Antibody Fv variants against a SnoaL-like domain-containing protein

The target was a SnoaL-like domain-containing protein from Sphingomonadales.

Target sequence: MTDRYADKPFLRLLDSYVLDAIGHLDAANQQWLISAEPSFRHQFGGEGGWREIVRQRMQFPPGMDAAIVETWEKGRVRYREGTGEEADPVAFANTFVDTNFPH

Starting Fv, with each chain numbered sequentially: VH: QVQLVQSGAEVKKPGASVKVSCKAFGYTFEDINIHWVRQAPGQGLEWVGWILPMNGKTNYAQKFQGRVTMTRDTSISTAYMELSRLRSDDTAVYYCARDLFHIDSLDIWGQGTMVTVSS VL: DIQMTQSPSSVSASVGDRVTIACRASESISDDLNWYQQRPGKAPQLLIYAASKLLSGVPSRFSGSGSGTDFTLTINSLQPEDFATYYCQQGRRLPLTFGGGTKLEIK

Predicted complex (target, then binder):
């Protein structure tokens, strides 16, 4: 099993962006991302915080965050109805990023 | 990378059963429905049913109810579809496909398994 | 069951043309409409989900529109590799149902 983020630091930002949009990025990961912002600006360009770096590099249209939330809520409800369990937000973020964003 | 790999082609006689396998790679197999869709030669696509690997829950199209059984072995990330009492109009390519986060959009397909039923 | 009607059943067009394929559902399916491409001898491939959302890696010449009962797939500047059969599929209610397909032939 290979590490999903091995030599793919932008993929980590994409997953984190999706997790943040659906309210599931924890404080420790937020602090780590903030602390690494100077490295991200050097590596990927752009200005502002790590979220702004993602938006700029991906050229997200207005409403991207809302589209992420809509997809999560539809899938989450159907998952709970089918399984009786709560959906894993990390599994959602990985799938959403892989499906919708080149990386 | 995410992919589904199916077992090889089968030739069966009417009345027999066939069991097709679908092995998943590159994602958490348990969490996502696997659908089965078939396509008779020169025809369109027909949904057979789905299975959720986590608990084995299934949903079958009514025309296959009583003849189809979907199972899985989570230890080897493999789903199975068994169709019994085969008849010539069951001749088709059978595909497994992954449900994009339970929204019934089939984002990853296996390569297909040709099942030929002939006397 | 929700019936999906595709038109045309086949179309012949030249490289560079714009092609539009229509799909109609027998009842409202909101935006729960998927488009697939199937090249000869290959498995279908998802192009578009939620009526208009393009999968990563699908060329931008493909676009989808519509909601409710009427949907379209548009291919701008048709390329030789677009020779395939296209299917719509509703994801609103089980059983999942597909349109009859549109065979696109390149001149």
């Amino acid at each position: 099993m290979t590490d999903r983020y091995a030599d793919k630091p932008f993929l980590r930002l994409l997953d984190s962006y999706v997790l943040d949009a659906i309210g599931h990025l924890d404080a420790a990961n937020q602090q780590w991302l903030i602390s690494a912002e100077p490295s991200f600006r050097h590596q990927f360009g752009g200005e502002g915080g790590w979220r702004e770096i993602v938006r700029q590099r991906m050229q997200f249209p207005p409403g991207m965050d809302a589209a992420i939330v809509e997809t999560w809520e539809k899938g989450r409800v159907r998952y709970r109805e089918g399984t009786g369990e709560e959906a894993d937000p990390v599994a959602f973020a990985n799938t959403f990023v892989d499906t919708n964003f080149p990386h | 990378q995410v992919q589904l790999v199916q077992s090889g082609a089968e030739v069966k006689k009417p009345g027999a059963s066939v069991k097709v396998s679908c092995k998943a790679f590159g994602y958490t197999f348990e969490d996502i429905n696997i659908h089965w869709v078939r396509q008779a030669p020169g025809q369109g696509l027909e949904w057979v049913g789905w299975i959720l690997p986590m608990n084995g829950k299934t949903n079958y199209a009514q025309k296959f109810q009583g003849r189809v059984t979907m199972t899985r072995d989570t230890s080897i990330s493999t789903a199975y579809m068994e169709l019994s009492r085969l008849r010539s109009d069951d001749t088709a390519v059978y595909y497994c496909a992954r449900d994009l986060f339970h929204i019934d959009s089939l984002d990853i397909w296996g390569q297909g398994t040709m099942v030929t039923v002939s006397s | 069951d929700i019936q999906m009607t595709q038109s045309p059943s086949s179309v012949s067009a030249s490289v560079g043309d714009r092609v539009t394929i229509a799909c109609r559902a027998s009842e409202s399916i909101s935006d729960d409409l998927n488009w697939y491409q199937q090249r000869p001898g290959k498995a279908p491939q998802l192009l578009i989900y939620a009526a208009s959302k393009l999968l990563s890696g699908v060329p931008s010449r493909f676009s989808g529109s519509g909601s409710g009962t009427d949907f379209t797939l548009t291919i701008n500047s048709l390329q030789p590799e677009d020779f395939a059969t296209y299917y719509c599929q509703q994801g609103r209610r089980l059983p999942l149902t597909f349109g009859g397909g549109t065979k696109l032939e390149i001149k």

All structures and binding effects described here were computed, and it would take experiments to confirm them.

Mutant 1. Heavy-chain N33→F replaced a CDR-H1 asparagine that had no consistent contact with the target. The modelled interface improved, and this mutant became the incumbent. The new ring lay against target Y79 and T83, while heavy-chain W50, K57 and F101 picked up target G82, T83 and T99, respectively. A large aromatic side chain probably covered a surface that the short, polar asparagine could not reach.

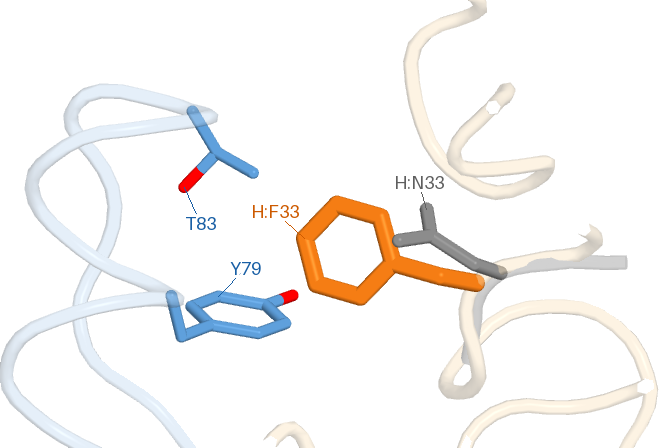
Heavy-chain N33→F, with the old side chain in gray, the new one in orange, and target Y79 and T83 in blue. These views use one predicted model apiece and draw its polar contacts as dashes; only those that persist from model to model count as bonds in the text.

Mutant 2. Light-chain K53→R exchanged one basic residue for another in CDR-L2, where the lysine had no steady partner on the target. The substitution was predicted to be neutral and was set aside. The arginine touched target A67 and formed a salt bridge with E70. Light-chain S56 also reached target P102, but heavy-chain W50 lost target G82. Surface salt bridges often barely repay the cost of shedding water, which may have applied here.

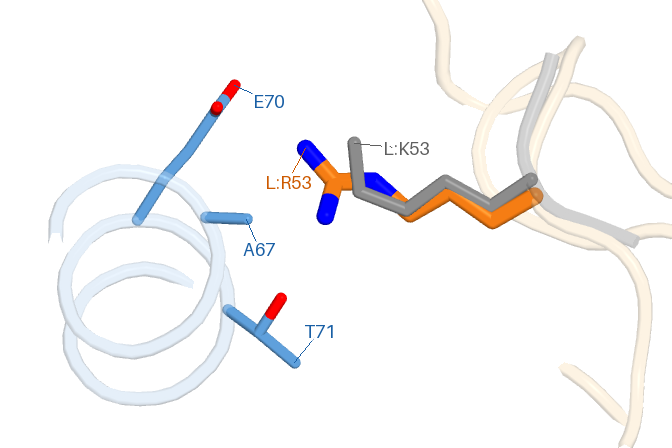
Light-chain K53→R beside target A67, E70 and T71.

Mutant 3. Heavy-chain F101→N put a small amide in place of a CDR-H3 ring that sat among target T71, F92, T95, F96 and T99. The modelled interface deteriorated, so the incumbent stayed. The asparagine could not be placed reliably, leaving its contacts unknown. The likely cost was the loss of a broad nonpolar face against these helical residues.

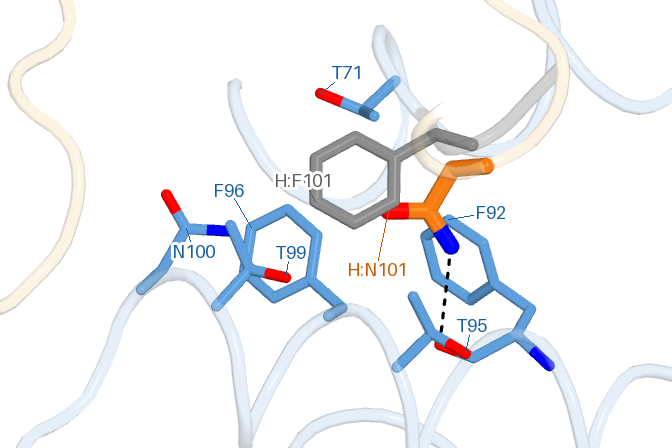
Heavy-chain F101→N with target T71, F92, T95, F96 and T99.

Mutant 4. Heavy-chain L100→M altered the neighbouring CDR-H3 residue, which rested on target T99. This was predicted to be deleterious, and leucine was retained. Methionine met the same threonine, so the contacts did not explain the difference. Its more flexible chain may have been costlier to hold in place.

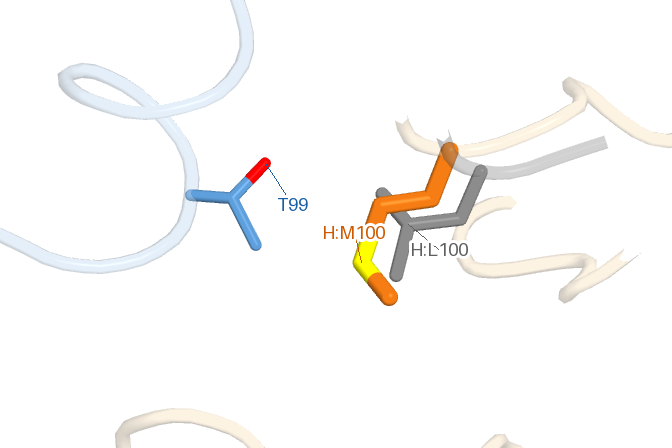
Heavy-chain L100→M next to target T99.

Mutant 5. Heavy-chain I103→T changed a CDR-H3 residue that leaned on target K74 and hydrogen-bonded through its backbone to target R78. The modelled interface deteriorated and the mutant was dropped. The threonine's position was too uncertain to assign contacts. It kept the β-branch of isoleucine, but presumably offered less nonpolar surface to the aliphatic stem of the target lysine.

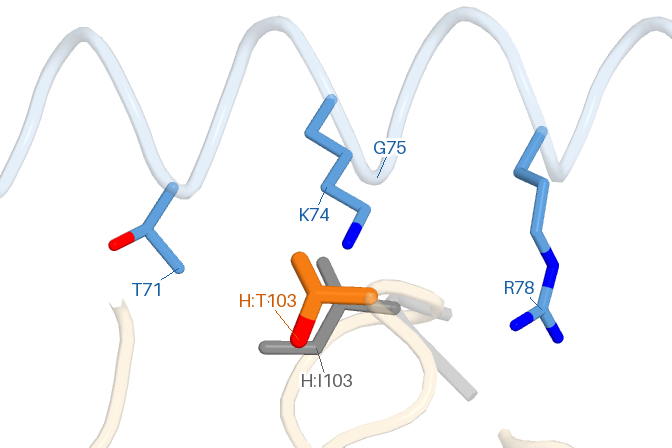
Heavy-chain I103→T with target T71, K74, G75 and R78.

Mutant 6. Heavy-chain M54→K + light-chain K53→R involved a CDR-H2 methionine that only grazed target Y79 and the unengaged CDR-L2 lysine. The pair was predicted to be beneficial, and both substitutions entered the incumbent. Heavy-chain K54 brushed target Y79 and E85, and light-chain R53 just reached target M64 and A67. Since the arginine alone had been neutral, the gain pointed to the new lysine or to the combination. Such slight contacts explained little, although a positive charge near target E85 may have helped.

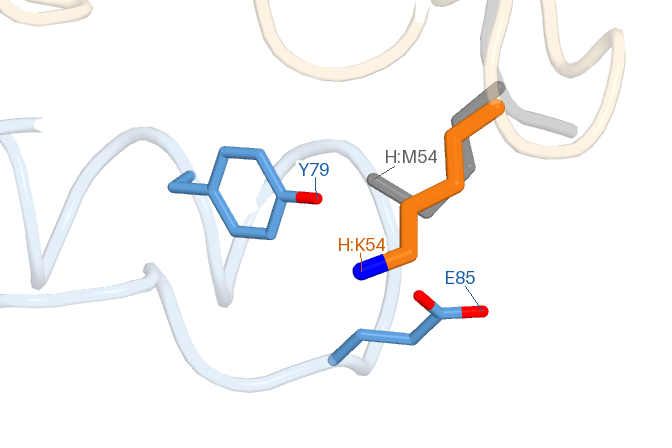
Heavy-chain M54→K near target Y79 and E85.

Mutant 7. Heavy-chain F101→N was tried on the new incumbent, where the ring still contacted target T71, F92, T95, F96 and T99. Again it was predicted to be deleterious, and phenylalanine stayed. This time the asparagine had a defined position, touching all of those residues except T99 and hydrogen-bonding to the backbone of target F92. Heavy-chain I32 and I103 gained target T95 and T71, respectively, and heavy-chain D107 hydrogen-bonded to target T99. These additions apparently could not make up for burying an aromatic ring.

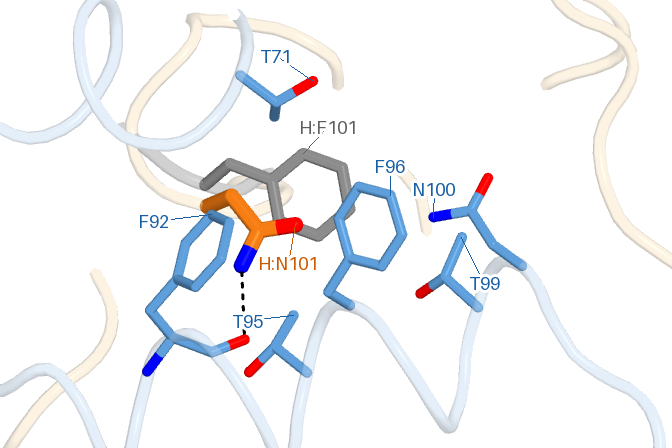
Heavy-chain F101→N among target T71, F92, T95, F96, T99 and N100.

Mutant 8. Heavy-chain D104→Y replaced a CDR-H3 aspartate that formed a salt bridge with target R78. The modelled interface was about as good as before, and the incumbent stood. Tyrosine packed against the same arginine, and heavy-chain I103 gained target T71. Aromatic rings pair well with arginine, so one favourable interaction had probably been traded for another of similar worth.

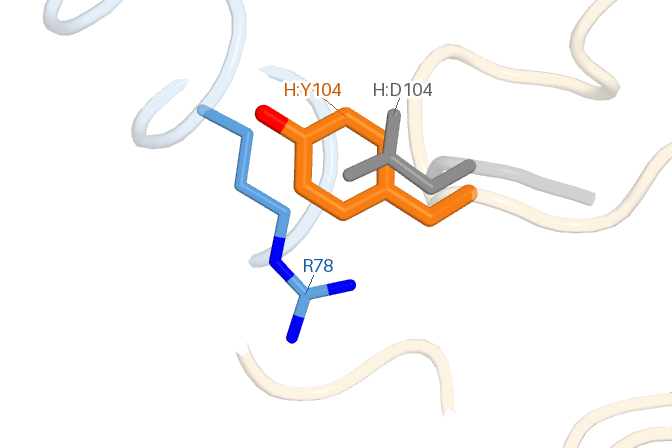
Heavy-chain D104→Y beside target R78.

Mutant 9. Heavy-chain F101→V + I103→T shrank two CDR-H3 side chains, the first seated in the patch around target F92 and F96, the second on target K74 with a backbone hydrogen bond to R78. The modelled interface deteriorated sharply, and neither was kept. Valine reached only target F92 and T95, whereas threonine preserved both of isoleucine's contacts. Heavy-chain D31 gained target A91, and heavy-chain D107 hydrogen-bonded to target T99. The drop exceeded that for threonine alone on an earlier incumbent, suggesting that lost nonpolar bulk mattered at both sites.

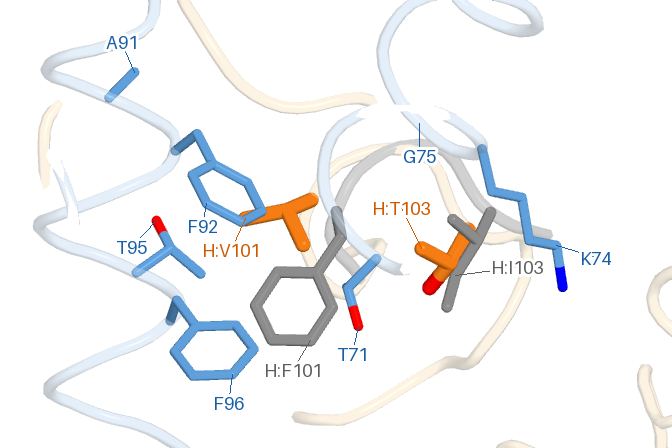
Heavy-chain F101→V + I103→T with target T71, K74, F92, T95 and F96.

Mutant 10. Heavy-chain I32→P + D104→Y changed a CDR-H1 isoleucine with no stable target contact and the aspartate paired with target R78. The modelled interface improved greatly, making this the incumbent. Proline had no steady contact either, while tyrosine again lay against target R78. Heavy-chain D31 and I103 gained target A91 and T71, respectively; heavy-chain F33 lost target T83, and light-chain S56 lost target N100. Tyrosine alone had been neutral in the same background, which implicated proline, by itself or with the tyrosine. The contacts did not account for so large a gain, but proline may have stiffened CDR-H1 in a suitable shape.

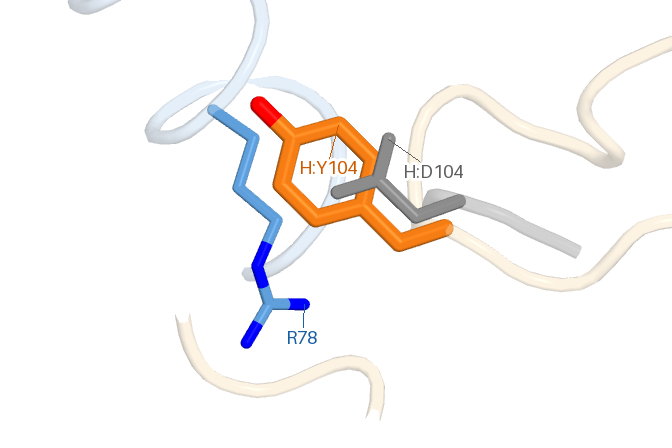
Heavy-chain D104→Y shown with target R78.

Mutant 11. Heavy-chain F101→L substituted an aliphatic side chain for the ring contacting target T71, F92, T95, F96 and T99. It was predicted to be deleterious and went no further. Leucine held all those partners but T99, and heavy-chain K57 lost its hydrogen bond to the backbone of target T83. Hydrophobicity alone seemed insufficient here, with the ring's size and flatness probably counting too.

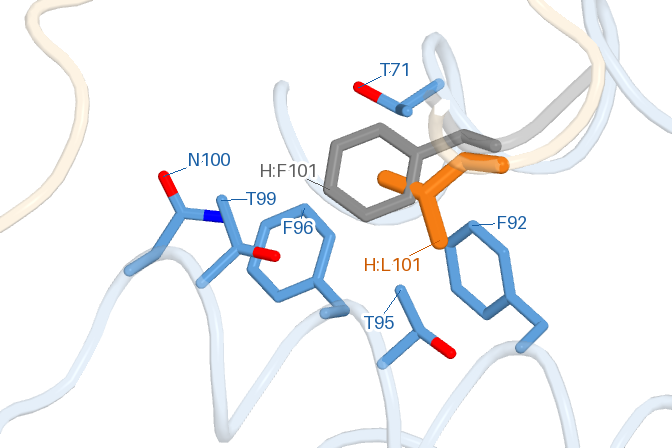
Heavy-chain F101→L with target T71, F92, T95, F96 and T99.

Mutant 12. Heavy-chain D31→R + L100→Q reversed a CDR-H1 charge next to target A91 and made the residue on target T99 polar. Together they were predicted to be neutral, leaving the incumbent in place. Arginine kept the contact with target A91 and hydrogen-bonded to T95, while glutamine touched target T95 and hydrogen-bonded to T99. The threonine hydroxyls could apparently accept polar partners without net benefit, though one substitution might also have masked the other.

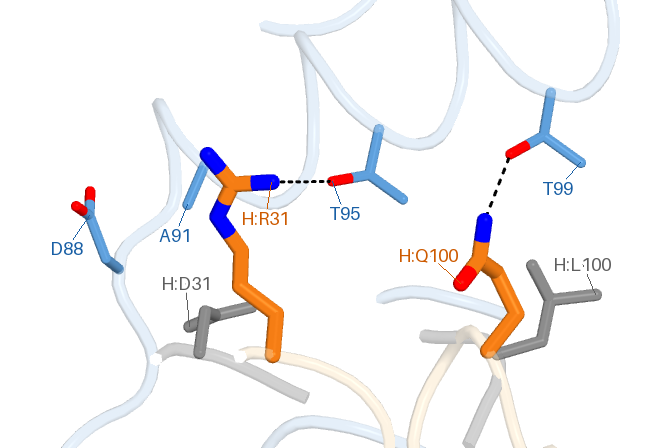
Heavy-chain D31→R + L100→Q near target D88, A91, T95 and T99.

Mutant 13. Heavy-chain F101→P placed a proline where the ring had spanned target T71, F92, T95, F96 and T99. A large deterioration of the modelled interface followed, and the mutant was discarded. Of that patch, proline touched only T95, although heavy-chain R98 gained a hydrogen bond to target T99. Besides leaving the target's phenylalanines uncovered, proline may have strained the CDR-H3 backbone.

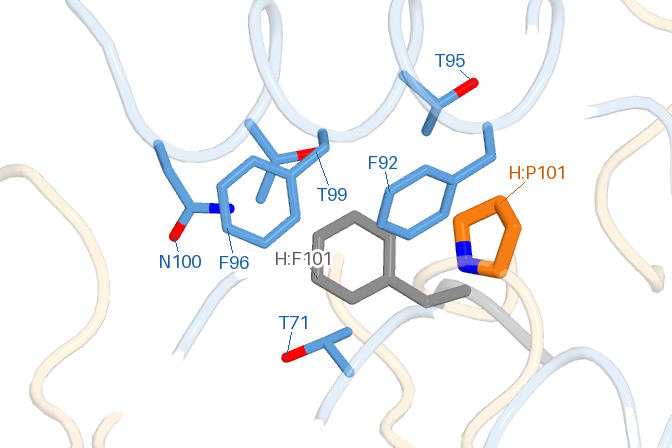
Heavy-chain F101→P alongside target T71, F92, T95, F96 and T99.

Mutant 14. Heavy-chain L100→I + F101→M changed both the leucine on target T99 and the adjacent ring in the patch around target F92. The pair was predicted to be strongly deleterious, and the incumbent remained. Isoleucine shifted to target T95, while methionine kept target T95, F96 and T99 but missed T71 and F92. Heavy-chain D31 and K57 let go of target A91 and T83, respectively. New contacts included a salt bridge from heavy-chain K54 to target E85, packing of light-chain Y49 against target N100, and a backbone hydrogen bond between light-chain S56 and target T99. Loss of the ring probably contributed, but the two effects could not be separated.

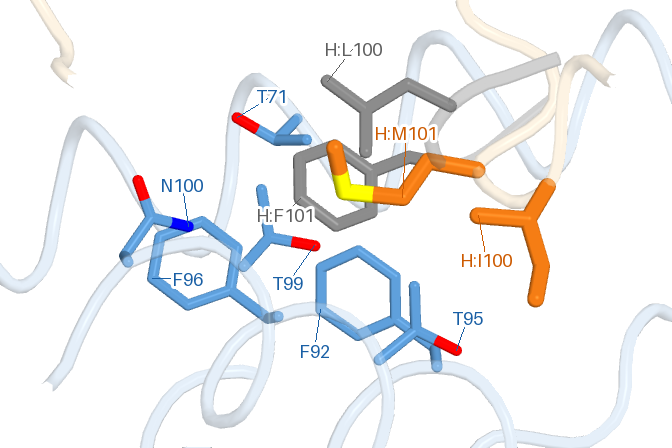
Heavy-chain L100→I + F101→M with target T71, F92, T95, F96 and T99.

Mutant 15. Heavy-chain F33→L + L100→F removed the ring on target Y79 and introduced one at the position touching target T99. The modelled interface deteriorated markedly, so neither was adopted. Heavy-chain L33 had no lasting contact, although heavy-chain F100 reached target T71, T95 and T99. Heavy-chain W50 and L52 lost target G82 and Y79, respectively; heavy-chain D31 moved from target A91 to Y79, and heavy-chain K54 paired with target E85. Looser packing around target Y79 was a plausible cause, consistent with the first mutant, but crowding by the added ring could not be excluded.

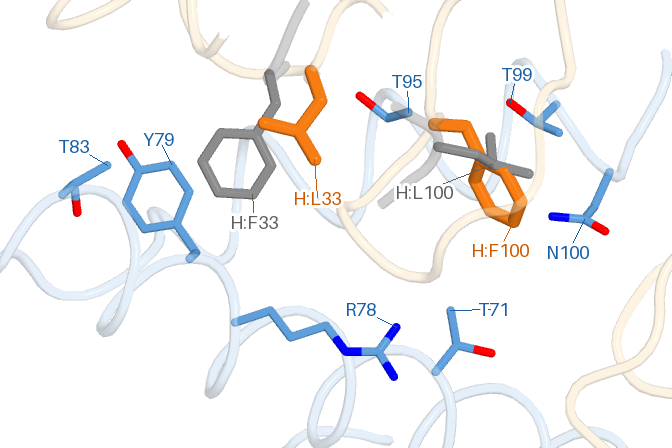
Heavy-chain F33→L + L100→F with target T71, Y79, T83, T95 and T99.

The best design overall was mutant 10, predicted to bind far better than the starting Fv. It carried heavy-chain I32→P + N33→F + M54→K + D104→Y and light-chain K53→R.

Final sequence: VH: QVQLVQSGAEVKKPGASVKVSCKAFGYTFEDPFIHWVRQAPGQGLEWVGWILPKNGKTNYAQKFQGRVTMTRDTSISTAYMELSRLRSDDTAVYYCARDLFHIYSLDIWGQGTMVTVSS VL: DIQMTQSPSSVSASVGDRVTIACRASESISDDLNWYQQRPGKAPQLLIYAASRLLSGVPSRFSGSGSGTDFTLTINSLQPEDFATYYCQQGRRLPLTFGGGTKLEIK

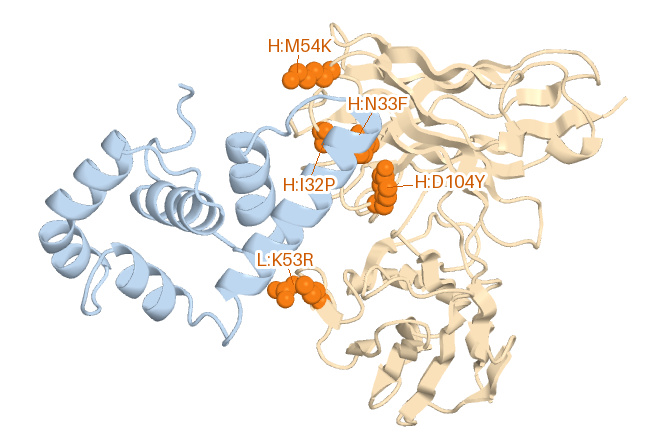
The whole final complex, with the target in pale blue, the Fv in pale orange, and side chains that differ from the start as orange spheres.

Above all, the predictions favoured phenylalanine at heavy-chain 101, set against the helical patch of target T71, F92, T95, F96 and T99. Every mutant that replaced it fared worse, whether the replacement was polar, aliphatic or proline. Beside it they preferred isoleucine to threonine at heavy-chain 103, on target T71 and K74, and leucine to methionine at heavy-chain 100, on target T99, where glutamine was tolerated in one pairing. They also favoured a ring at heavy-chain 33 against target Y79, with heavy-chain W50, L52 and K57 covering the stretch from target Y79 to T83.

The target's basic K74 and R78 were met in the final model by acidic light-chain D31 and D32, while heavy-chain 104 could face the arginine with either aspartate or tyrosine. At the margins, the predictions favoured heavy-chain P32 together with Y104, and heavy-chain K54 together with light-chain R53. They argued against shrinking the central hydrophobic side chains, even when new hydrogen bonds or salt bridges appeared in exchange.